Client: The target is the head-to-tail stopper from Brevibacterium: MADELELFWVHKTTVRTYEGSGPFGETYAAPVDVPCFIDSTRKLVRDQTGREVVAEATIQGPVTHAAKFTPESLATINGAERTVLTVATHYSGSLGLPDHFEVTTT

The starting binder is a nanobody: QVQLVESGGGLVQPGGSLRLSCVASGFTSSIYLNNWFRQAPGKEREFVAGVFSYDGNTYYADSVKGRFTVSRDDAKNTVYLQMNSLKPEDTGVYYCKRLEPPPLYALWGQGTQVTVSS

In silico complex, binder last:
């Protein structure tokens, strides 16, 4: 059923999408609230360069919001901004799960 | 890994009752969605009822509302489906399906047969 994963979006994060670096520092988009599931279990992940880093949290949510979470974007967890480390989008098809995003943060 | 085992099916007369059990074993999350589905011969598998552990909300297909009740015993990692006022159209194989985070994944049991017949 399409509604199954939507029940799991019981948390909220505020994301400020990274837009680039300029002469006055880093630029971010306006904050947007995203329904999600937040797991604060630490785990090792591989960043964009293949280096192992420690993620302090994992955020999962509806695929319609996936594009807001690029590496270096800021996601607020418990009132603190965290940096997005890794991004994956799961298009389930053959696995029987609805589509969702998964990101890890500092 | 989580395994799901359904039990409690059987042959019952119309108007009777059965209680199905779905036992999860292995690593399990305290936050889960556990649904019951059924499949009659020649028909597609259909949703029956479910429970979301986070808020305790339960969900029912219109065809079973008022007759079926989902409950759970987290100490035993078990979700129950109490089926009352059974009708011949309730006949089928009943499956439990469990969704757990993270990573989000779905697991199905092997099913238990329920037959409602005179």
């Amino acid at each position: 059923m399409a509604d199954e994963l939507e029940l799991f979006w019981v948390h909220k994060t505020t994301v400020r999408t990274y837009e680039g670096s300029g002469p006055f520092g880093e630029t971010y988009a306006a904050p947007v609230d995203v329904p999600c599931f937040i797991d604060s279990t630490r785990k090792l992940v591989r960043d964009q360069t293949g280096r192992e880093v420690v993620a302090e949290a994992t955020i999962q949510g509806p695929v319609t919001h996936a594009a807001k979470f690029t590496p270096e974007s800021l996601a607020t967890i418990n009132g603190a901004e965290r940096t997005v480390l890794t991004v994956a989008t799961h298009y389930s098809g053959s696995l029987g799960l609805p589509d969702h995003f998964e990101v890890t943060t500092t | 890994q989580v395994q799901l085992v359904e039990s409690g099916g059987g042959l019952v007369q119309p108007g009777g009752s059965l209680r199905l059990s779905c036992v999860a074993s292995g690593f399990t999350s305290s936050i889960y969605l556990n649904n019951w589905f059924r499949q009659a011969p020649g028909k597609e598998r259909e949703f029956v009822a479910g429970v979301f552990s986070y808020d305790g909300n339960t969900y029912y297909a219109d065809s079973v509302k008022g007759r079926f009740t989902v409950s759970r015993d987290d100490a035993k990692n078990t979700v129950y489906l109490q089926m009352n006022s059974l009708k011949p159209e309730d006949t089928g194989v009943y499956y439990c399906k469990r969704l757990e985070p993270p990573p989000l994944y779905a697991l199905w049991g092997q099913g238990t047969q329920v037959t409602v017949s005179s």

Where do they meet?

Consultant: The site centres on the target's helical residues E4, L5, L7 and F8, with W9 and V10 in a loop and F37, Q60 and H100 on strands. Binder CDR1 contributes I31, L33 and N35, CDR2 contributes F52, Y54 and Y59, and CDR3 contributes K97, L99, P101, P102 and L104. Numbering is sequential along each chain, with no antibody scheme. All structures and outcomes here are computed, with effects judged at the predicted interface, and nothing is measured. Each candidate is compared with the parent sequence, meaning the best binder so far.

Client: What happens with F52A and Y59W in the binder?

Consultant: They bring a large predicted loss. In the parent, F52 lies against target L7, F8 and V10, and Y59 also touches L7. The candidate has no reliable placement on the target. Alanine removes a ring from a hydrophobic patch while tryptophan adds bulk nearby, and either could be responsible.

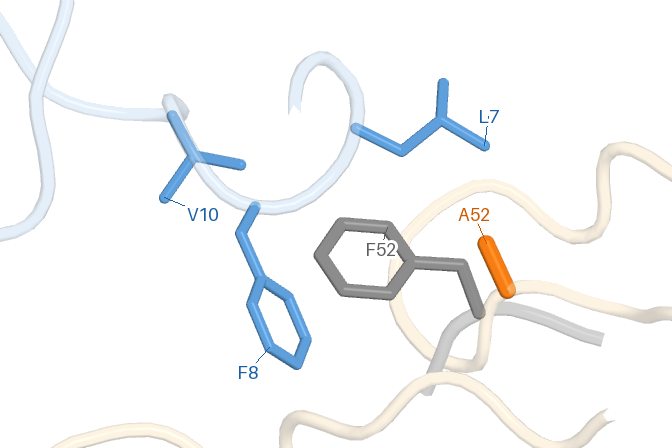
F52A is shown with target L7, F8 and V10; in the close-ups the old side chain is gray, the new one orange and the target's residues blue. Throughout, dashed lines are the polar contacts of just the one model drawn; only those that persist from model to model count as bonds in the text.

Client: And N35K, in CDR1?

Consultant: The prediction is essentially unchanged. The asparagine's hydrogen bond to target E4 becomes a salt bridge. Elsewhere, binder P102 trades target D39 for Q60, and framework F47 leaves target M1. Lysine complements the acid, but that brings no clear net benefit, so the parent sequence stays.

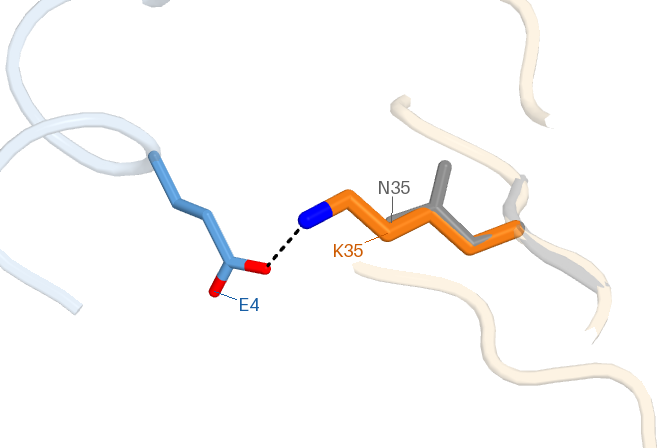
N35K is shown with target E4, the old binder laid onto the new pose.

Client: What about L33I?

Consultant: That is a predicted loss. Binder L33 nestles against target E4, L7 and F8, whereas the isoleucine version cannot be positioned with confidence. The two residues are equally large and both hydrophobic, so shape probably matters: isoleucine branches closer to the backbone.

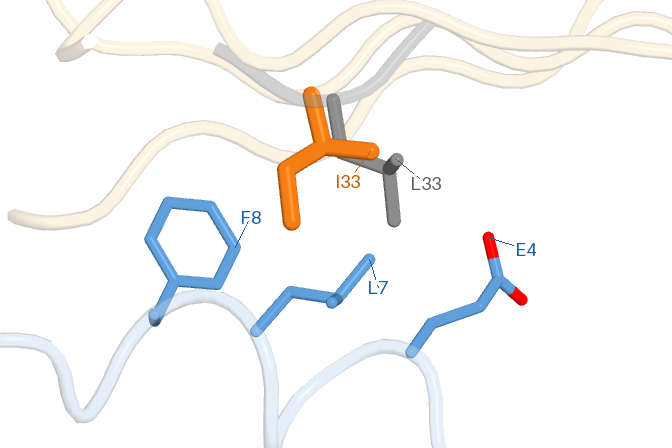
L33I is shown with target E4, L7 and F8.

Client: Suppose L33M is paired with G56D.

Consultant: The pair gives a predicted loss, and the pose is uncertain. Methionine replaces the branched leucine at the target helix with a flexible chain. Binder G56 in CDR2 has no consistent target contact, but aspartate adds charge and restricts the backbone. Their effects cannot be separated.

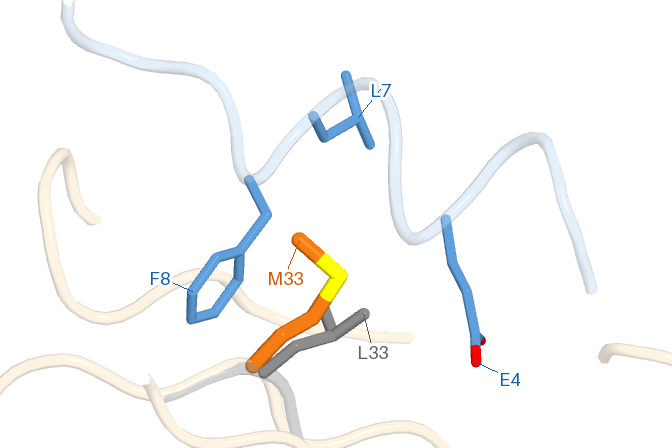
L33M is shown with target E4, L7 and F8.

Client: How do I31F, L33H, F52I and L104Y fare together?

Consultant: The predicted loss is large. All four original residues touch target F8, with I31 also reaching target F37 and L104 reaching target L5, W9 and H100. No dependable pose emerges after the change. Reshaping so much hydrophobic surface and adding polar groups may spoil the fit, though no single substitution can be blamed.

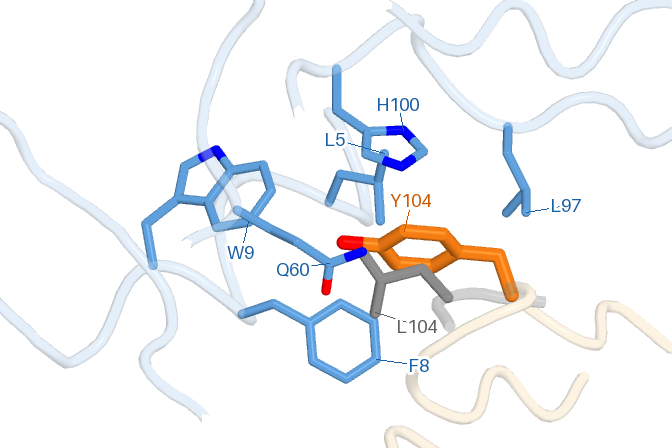
L104Y is shown with target L5, F8, W9, Q60, L97 and H100.

Client: What do I31T, N35K, E100S and L104F do?

Consultant: They produce a predicted gain, and all four enter the parent sequence. Binder T31 keeps the contacts with target F8 and F37, and K35 rests against target E4 and forms a salt bridge with it. F104 retains target L5, F8, W9 and H100 and adds Q60. Binder position 100 makes no lasting contact before or after, and F47 leaves target M1.

A larger ring plausibly suits the aromatic patch around position 104, and removing a glutamate may help near an acidic target. Both are inferences, since only N35K has been isolated, with no clear effect.

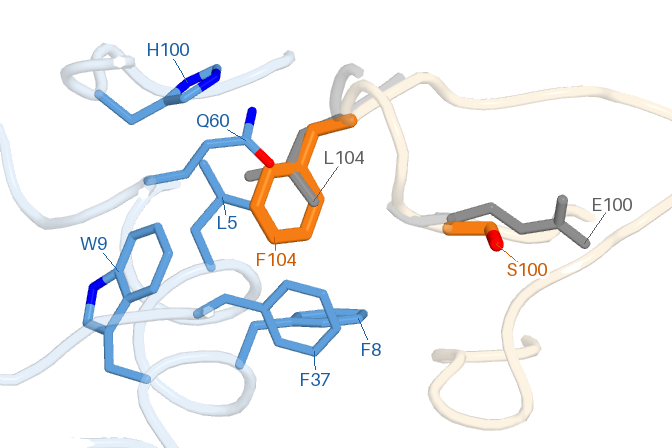
L104F and E100S are shown with target L5, F8, W9, F37, Q60 and H100.

Client: What about S29V with P102S?

Consultant: A large predicted loss follows, with no trustworthy pose. In the parent, binder S29 only grazes target F37, while P102 sits against target D39. Replacing proline may loosen CDR3, although the valine in CDR1 could also contribute.

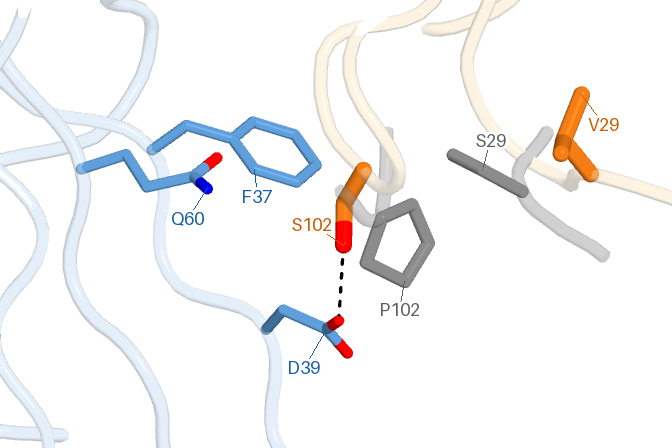
P102S and S29V are shown with target F37, D39 and Q60.

Client: Take L33M, L99W, F104H and A106Y.

Consultant: That set also gives a large predicted loss. Binder L33, L99 and F104 surround the target helix and all touch its F8, while A106 just brushes target L97. The candidate's placement is unresolved. Two bulkier rings might crowd the interface, and histidine is more polar than the phenylalanine it replaces, but the cause remains open.

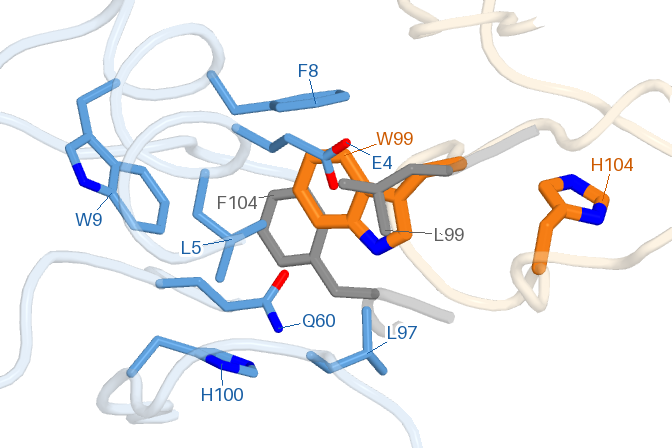
L99W and F104H are shown with target E4, L5, F8, W9, Q60, L97 and H100, the variant laid onto the earlier design's pose.

Client: And S29D with L33M?

Consultant: The result is a large predicted loss. Binder M33 still meets target L7 and F8 but lacks leucine's contact with E4, and D29 gives up serine's faint touch on target F37. Poorer packing or the added negative charge could matter, though these small contact changes hardly explain so large a drop.

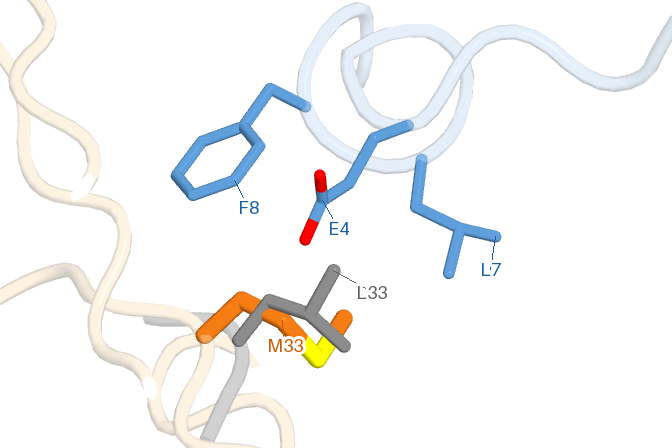
L33M is shown with target E4, L7 and F8.

Client: What if K35N is combined with L99Y?

Consultant: The prediction stays about level, and the parent sequence is retained. Binder N35 scarcely reaches target E4, so that salt bridge disappears, but Y99 hydrogen-bonds to the same glutamate. The tyrosine keeps target E4 and F8 and exchanges L5 for L97. Binder Y59 gains target L7, while F104 loses target H100. One polar partner for E4 may be compensating for another.

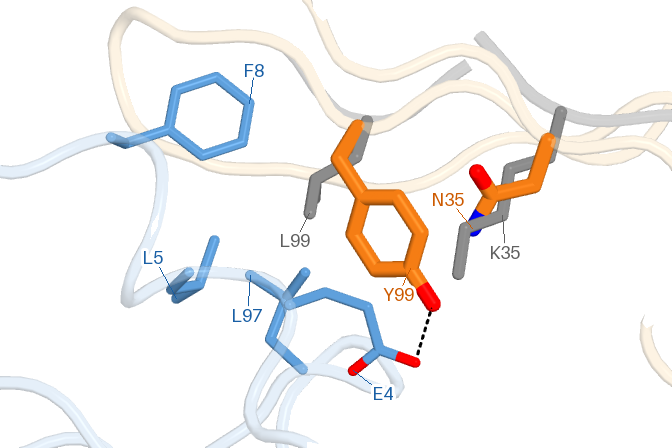
L99Y and K35N are shown with target E4, L5, F8 and L97.

Client: How about T31V, F52T, P102K and F104N?

Consultant: They lead to a large predicted loss and no convincing pose. The parent's F52 and F104 cover target L7, F8, W9 and V10 between them, T31 touches target F8 and F37, and P102 meets target D39. Swapping both rings for small polar groups probably outweighs any attraction between lysine and D39, but none of the four is isolated.

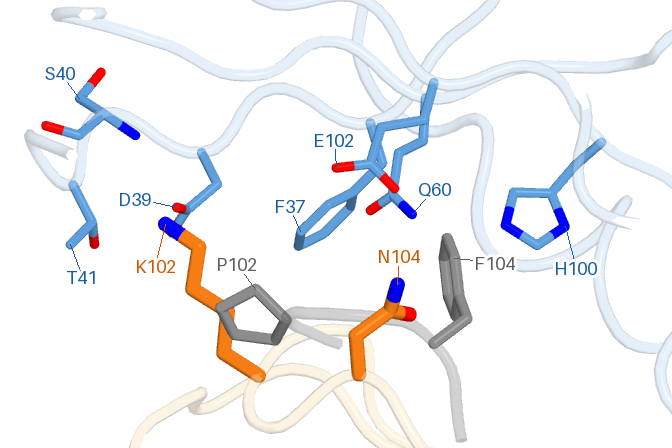
F104N and P102K are shown with target F37, D39, S40, T41, Q60, H100 and E102, the variant laid onto the earlier design's pose.

Client: What does P103T do alone?

Consultant: It yields a predicted gain and joins the parent sequence. The proline only skims target Q60, and threonine is just as marginal against target P98 and H100. Its neighbours change more: binder P102 leaves target D39 and gains a backbone hydrogen bond to Q60, while F104 picks up target P98. Releasing this proline's constraint may let CDR3 settle more favorably.

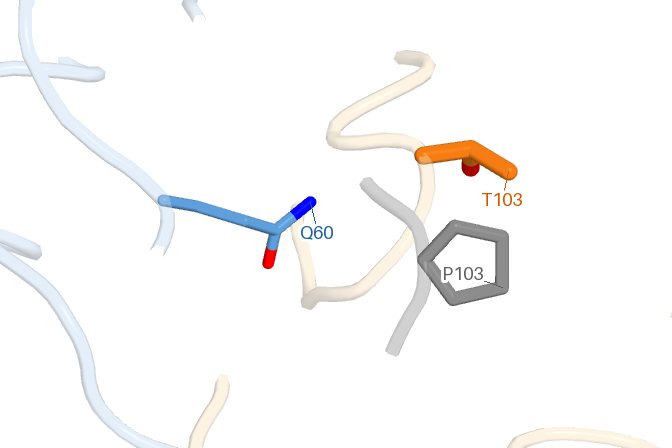
P103T is shown with target Q60.

Client: And F104L with Y105W?

Consultant: Together they cause a predicted loss. Binder L104 keeps target L5, F8, W9, Q60 and H100 but misses P98. Y105 packs against target L97, whereas W105 makes only glancing contact with L97 and P98. This fits a preference for phenylalanine at 104, though the tryptophan may share the cost.

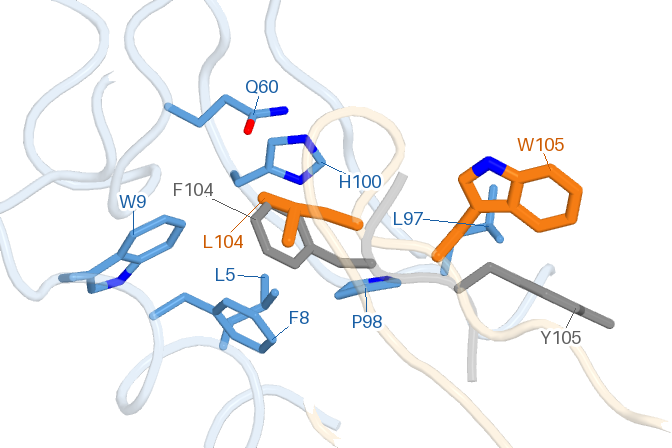
F104L and Y105W are shown with target L5, F8, W9, Q60, L97, P98 and H100.

Client: What comes of T31M and P102H?

Consultant: The outcome is a predicted loss. Binder M31 keeps target F8 and F37. H102 preserves the backbone bond to target Q60 and adds packing and a hydrogen bond with target D39, but binder F52 loses target V10. The extra bond may not repay that lost packing or the loss of proline's rigidity.

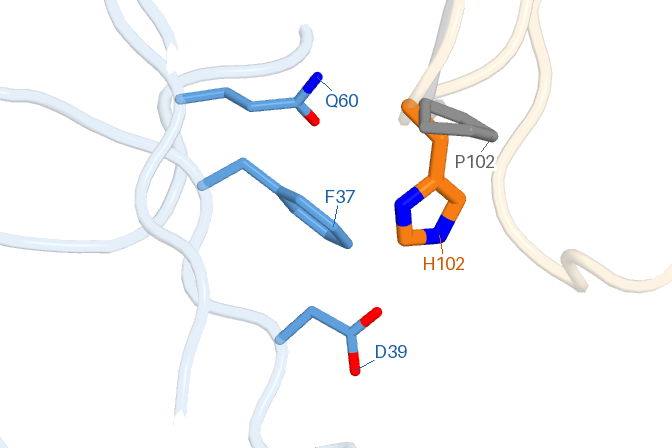
P102H is shown with target F37, D39 and Q60.

Client: What about Y54L, in CDR2?

Consultant: It registers as a predicted loss. Leucine touches target V10, as tyrosine does, yet binder F52 loses V10 and F104 loses target P98. The tyrosine ring may help seat its neighbour and the wider interface.

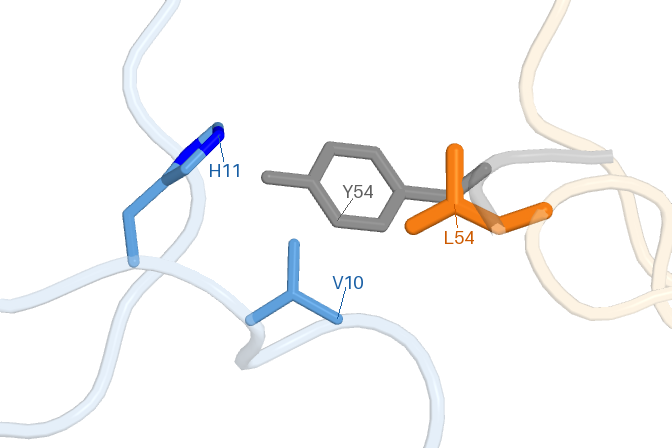
Y54L is shown with target V10 and H11.

Client: And F52Y?

Consultant: Adding that hydroxyl brings a predicted loss. Binder Y52 hydrogen-bonds to the backbone of target L7 and still lies against L7 and F8, but no longer meets V10. Satisfying the polar group may pull the ring from a better hydrophobic fit.

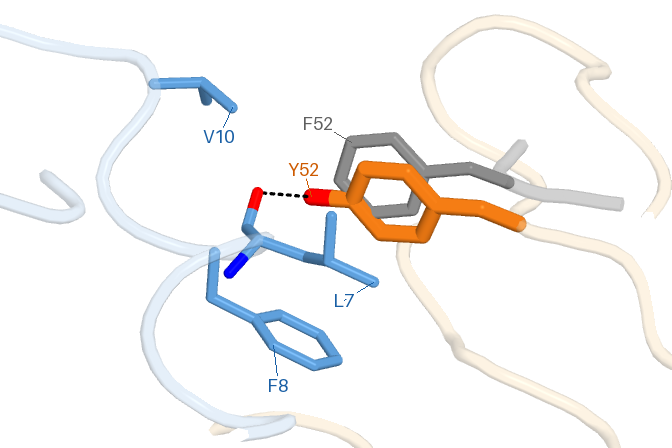
F52Y is shown with target L7, F8 and V10.

Client: How does K97Y with Y105I fare?

Consultant: The pair delivers a predicted gain, and both are carried forward. Binder K97's salt bridge to target E4 gives way to a tyrosine that both hydrogen-bonds to E4 and packs against it. I105 gives up target L97 and just grazes S92, while F104 loses target P98. With binder K35 already pairing with E4, a neutral donor may suit better than a second lysine, although Y105I could contribute too.

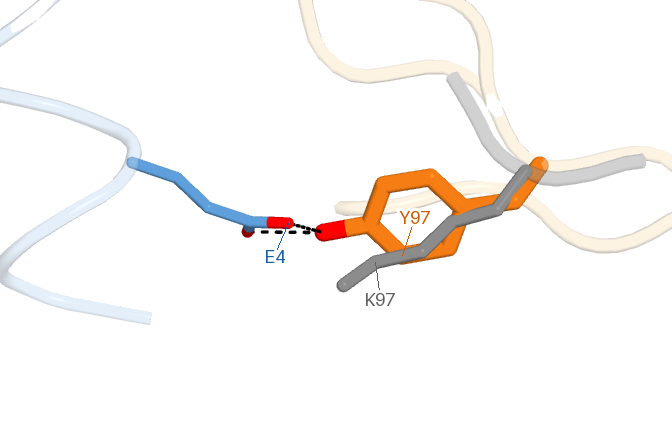
K97Y is shown with target E4.

Client: What about Y97K, L99Y, P101S and F104I?

Consultant: Here the predicted loss is large. Binder K97 regains its salt bridge to target E4, but K35 loses its own and bonds to E4's backbone instead. Y99 adds target L5 and P98, S101 keeps target F8 but drops F37, and I104 touches the same residues as phenylalanine.

Elsewhere, binder L33 loses target E4, F52 trades target L7 for F37, and Y54 gains a hydrogen bond to target H11. The binder seems to shift to a poorer fit around the helix, with no single substitution identifiable as the cause.

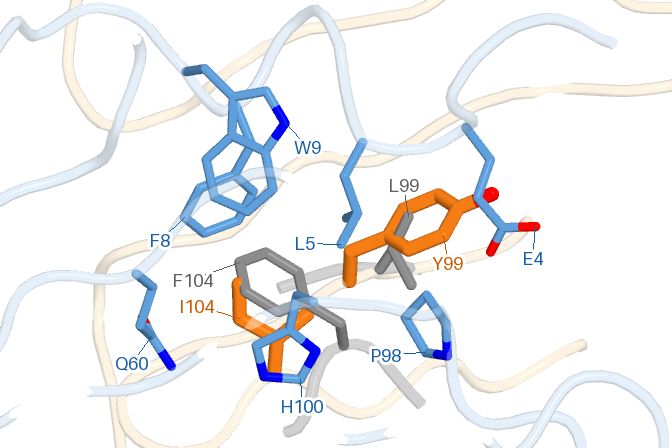
F104I and L99Y are shown with target E4, L5, F8, W9, Q60, P98 and H100.

Client: And Y54I?

Consultant: It gives a predicted loss. Isoleucine maintains the contact with target V10, but binder F52 loses it, just as with Y54L. Both results suggest that the tyrosine supports CDR2 packing in a way these aliphatic side chains do not.

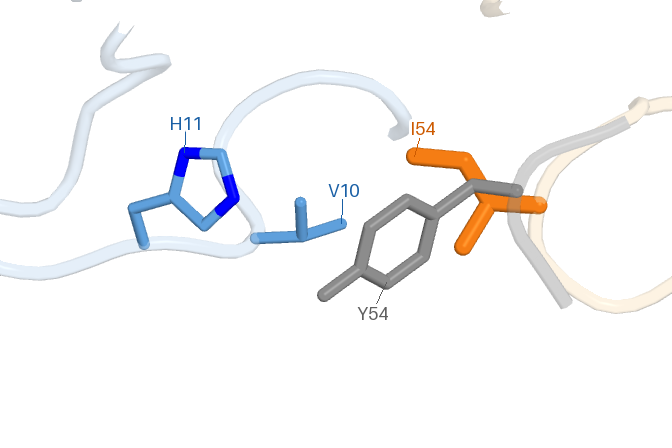
Y54I is shown with target V10 and H11.

Client: Which design is best overall?

Consultant: The one carrying I31T, N35K, K97Y, E100S, P103T, L104F and Y105I. It shows a large predicted gain over the start and has a confidently modelled interface, though whether it really binds is unknown.

Its sequence is: QVQLVESGGGLVQPGGSLRLSCVASGFTSSTYLNKWFRQAPGKEREFVAGVFSYDGNTYYADSVKGRFTVSRDDAKNTVYLQMNSLKPEDTGVYYCYRLSPPTFIALWGQGTQVTVSS

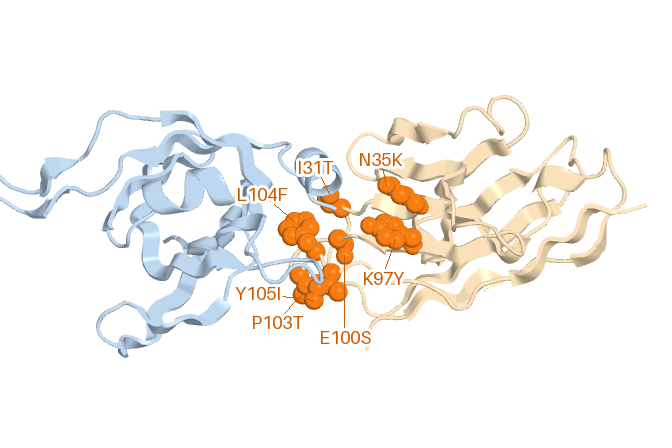
The whole final complex is shown with the target pale blue, the binder pale orange and the side chains that differ from the start as orange spheres.

Client: So what does this target want from a binder?

Consultant: The predictions favor a close, mostly hydrophobic fit around target F8, made by binder T31, L33, F52, L99, P101 and F104. Single substitutions give the clearest support to leucine at 33, phenylalanine at 52 and tyrosine at 54, which together cover target L7, F8 and V10. Phenylalanine at 104, against target L5, W9, Q60 and H100, is favored on evidence from combinations.

For target E4, they favor polar partners that also pack against it, here binder K35 and Y97. In CDR3, they favor threonine over proline at 103, alongside the P102 backbone bond to target Q60. Keeping binder P101 and P102 looks prudent, though neither is changed alone.

The predictions argue against isoleucine or, less directly, methionine at 33, leucine or isoleucine at 54, and small or polar replacements for the rings at 52 and 104. They also caution against accepting a new hydrogen bond at the expense of packing on target V10.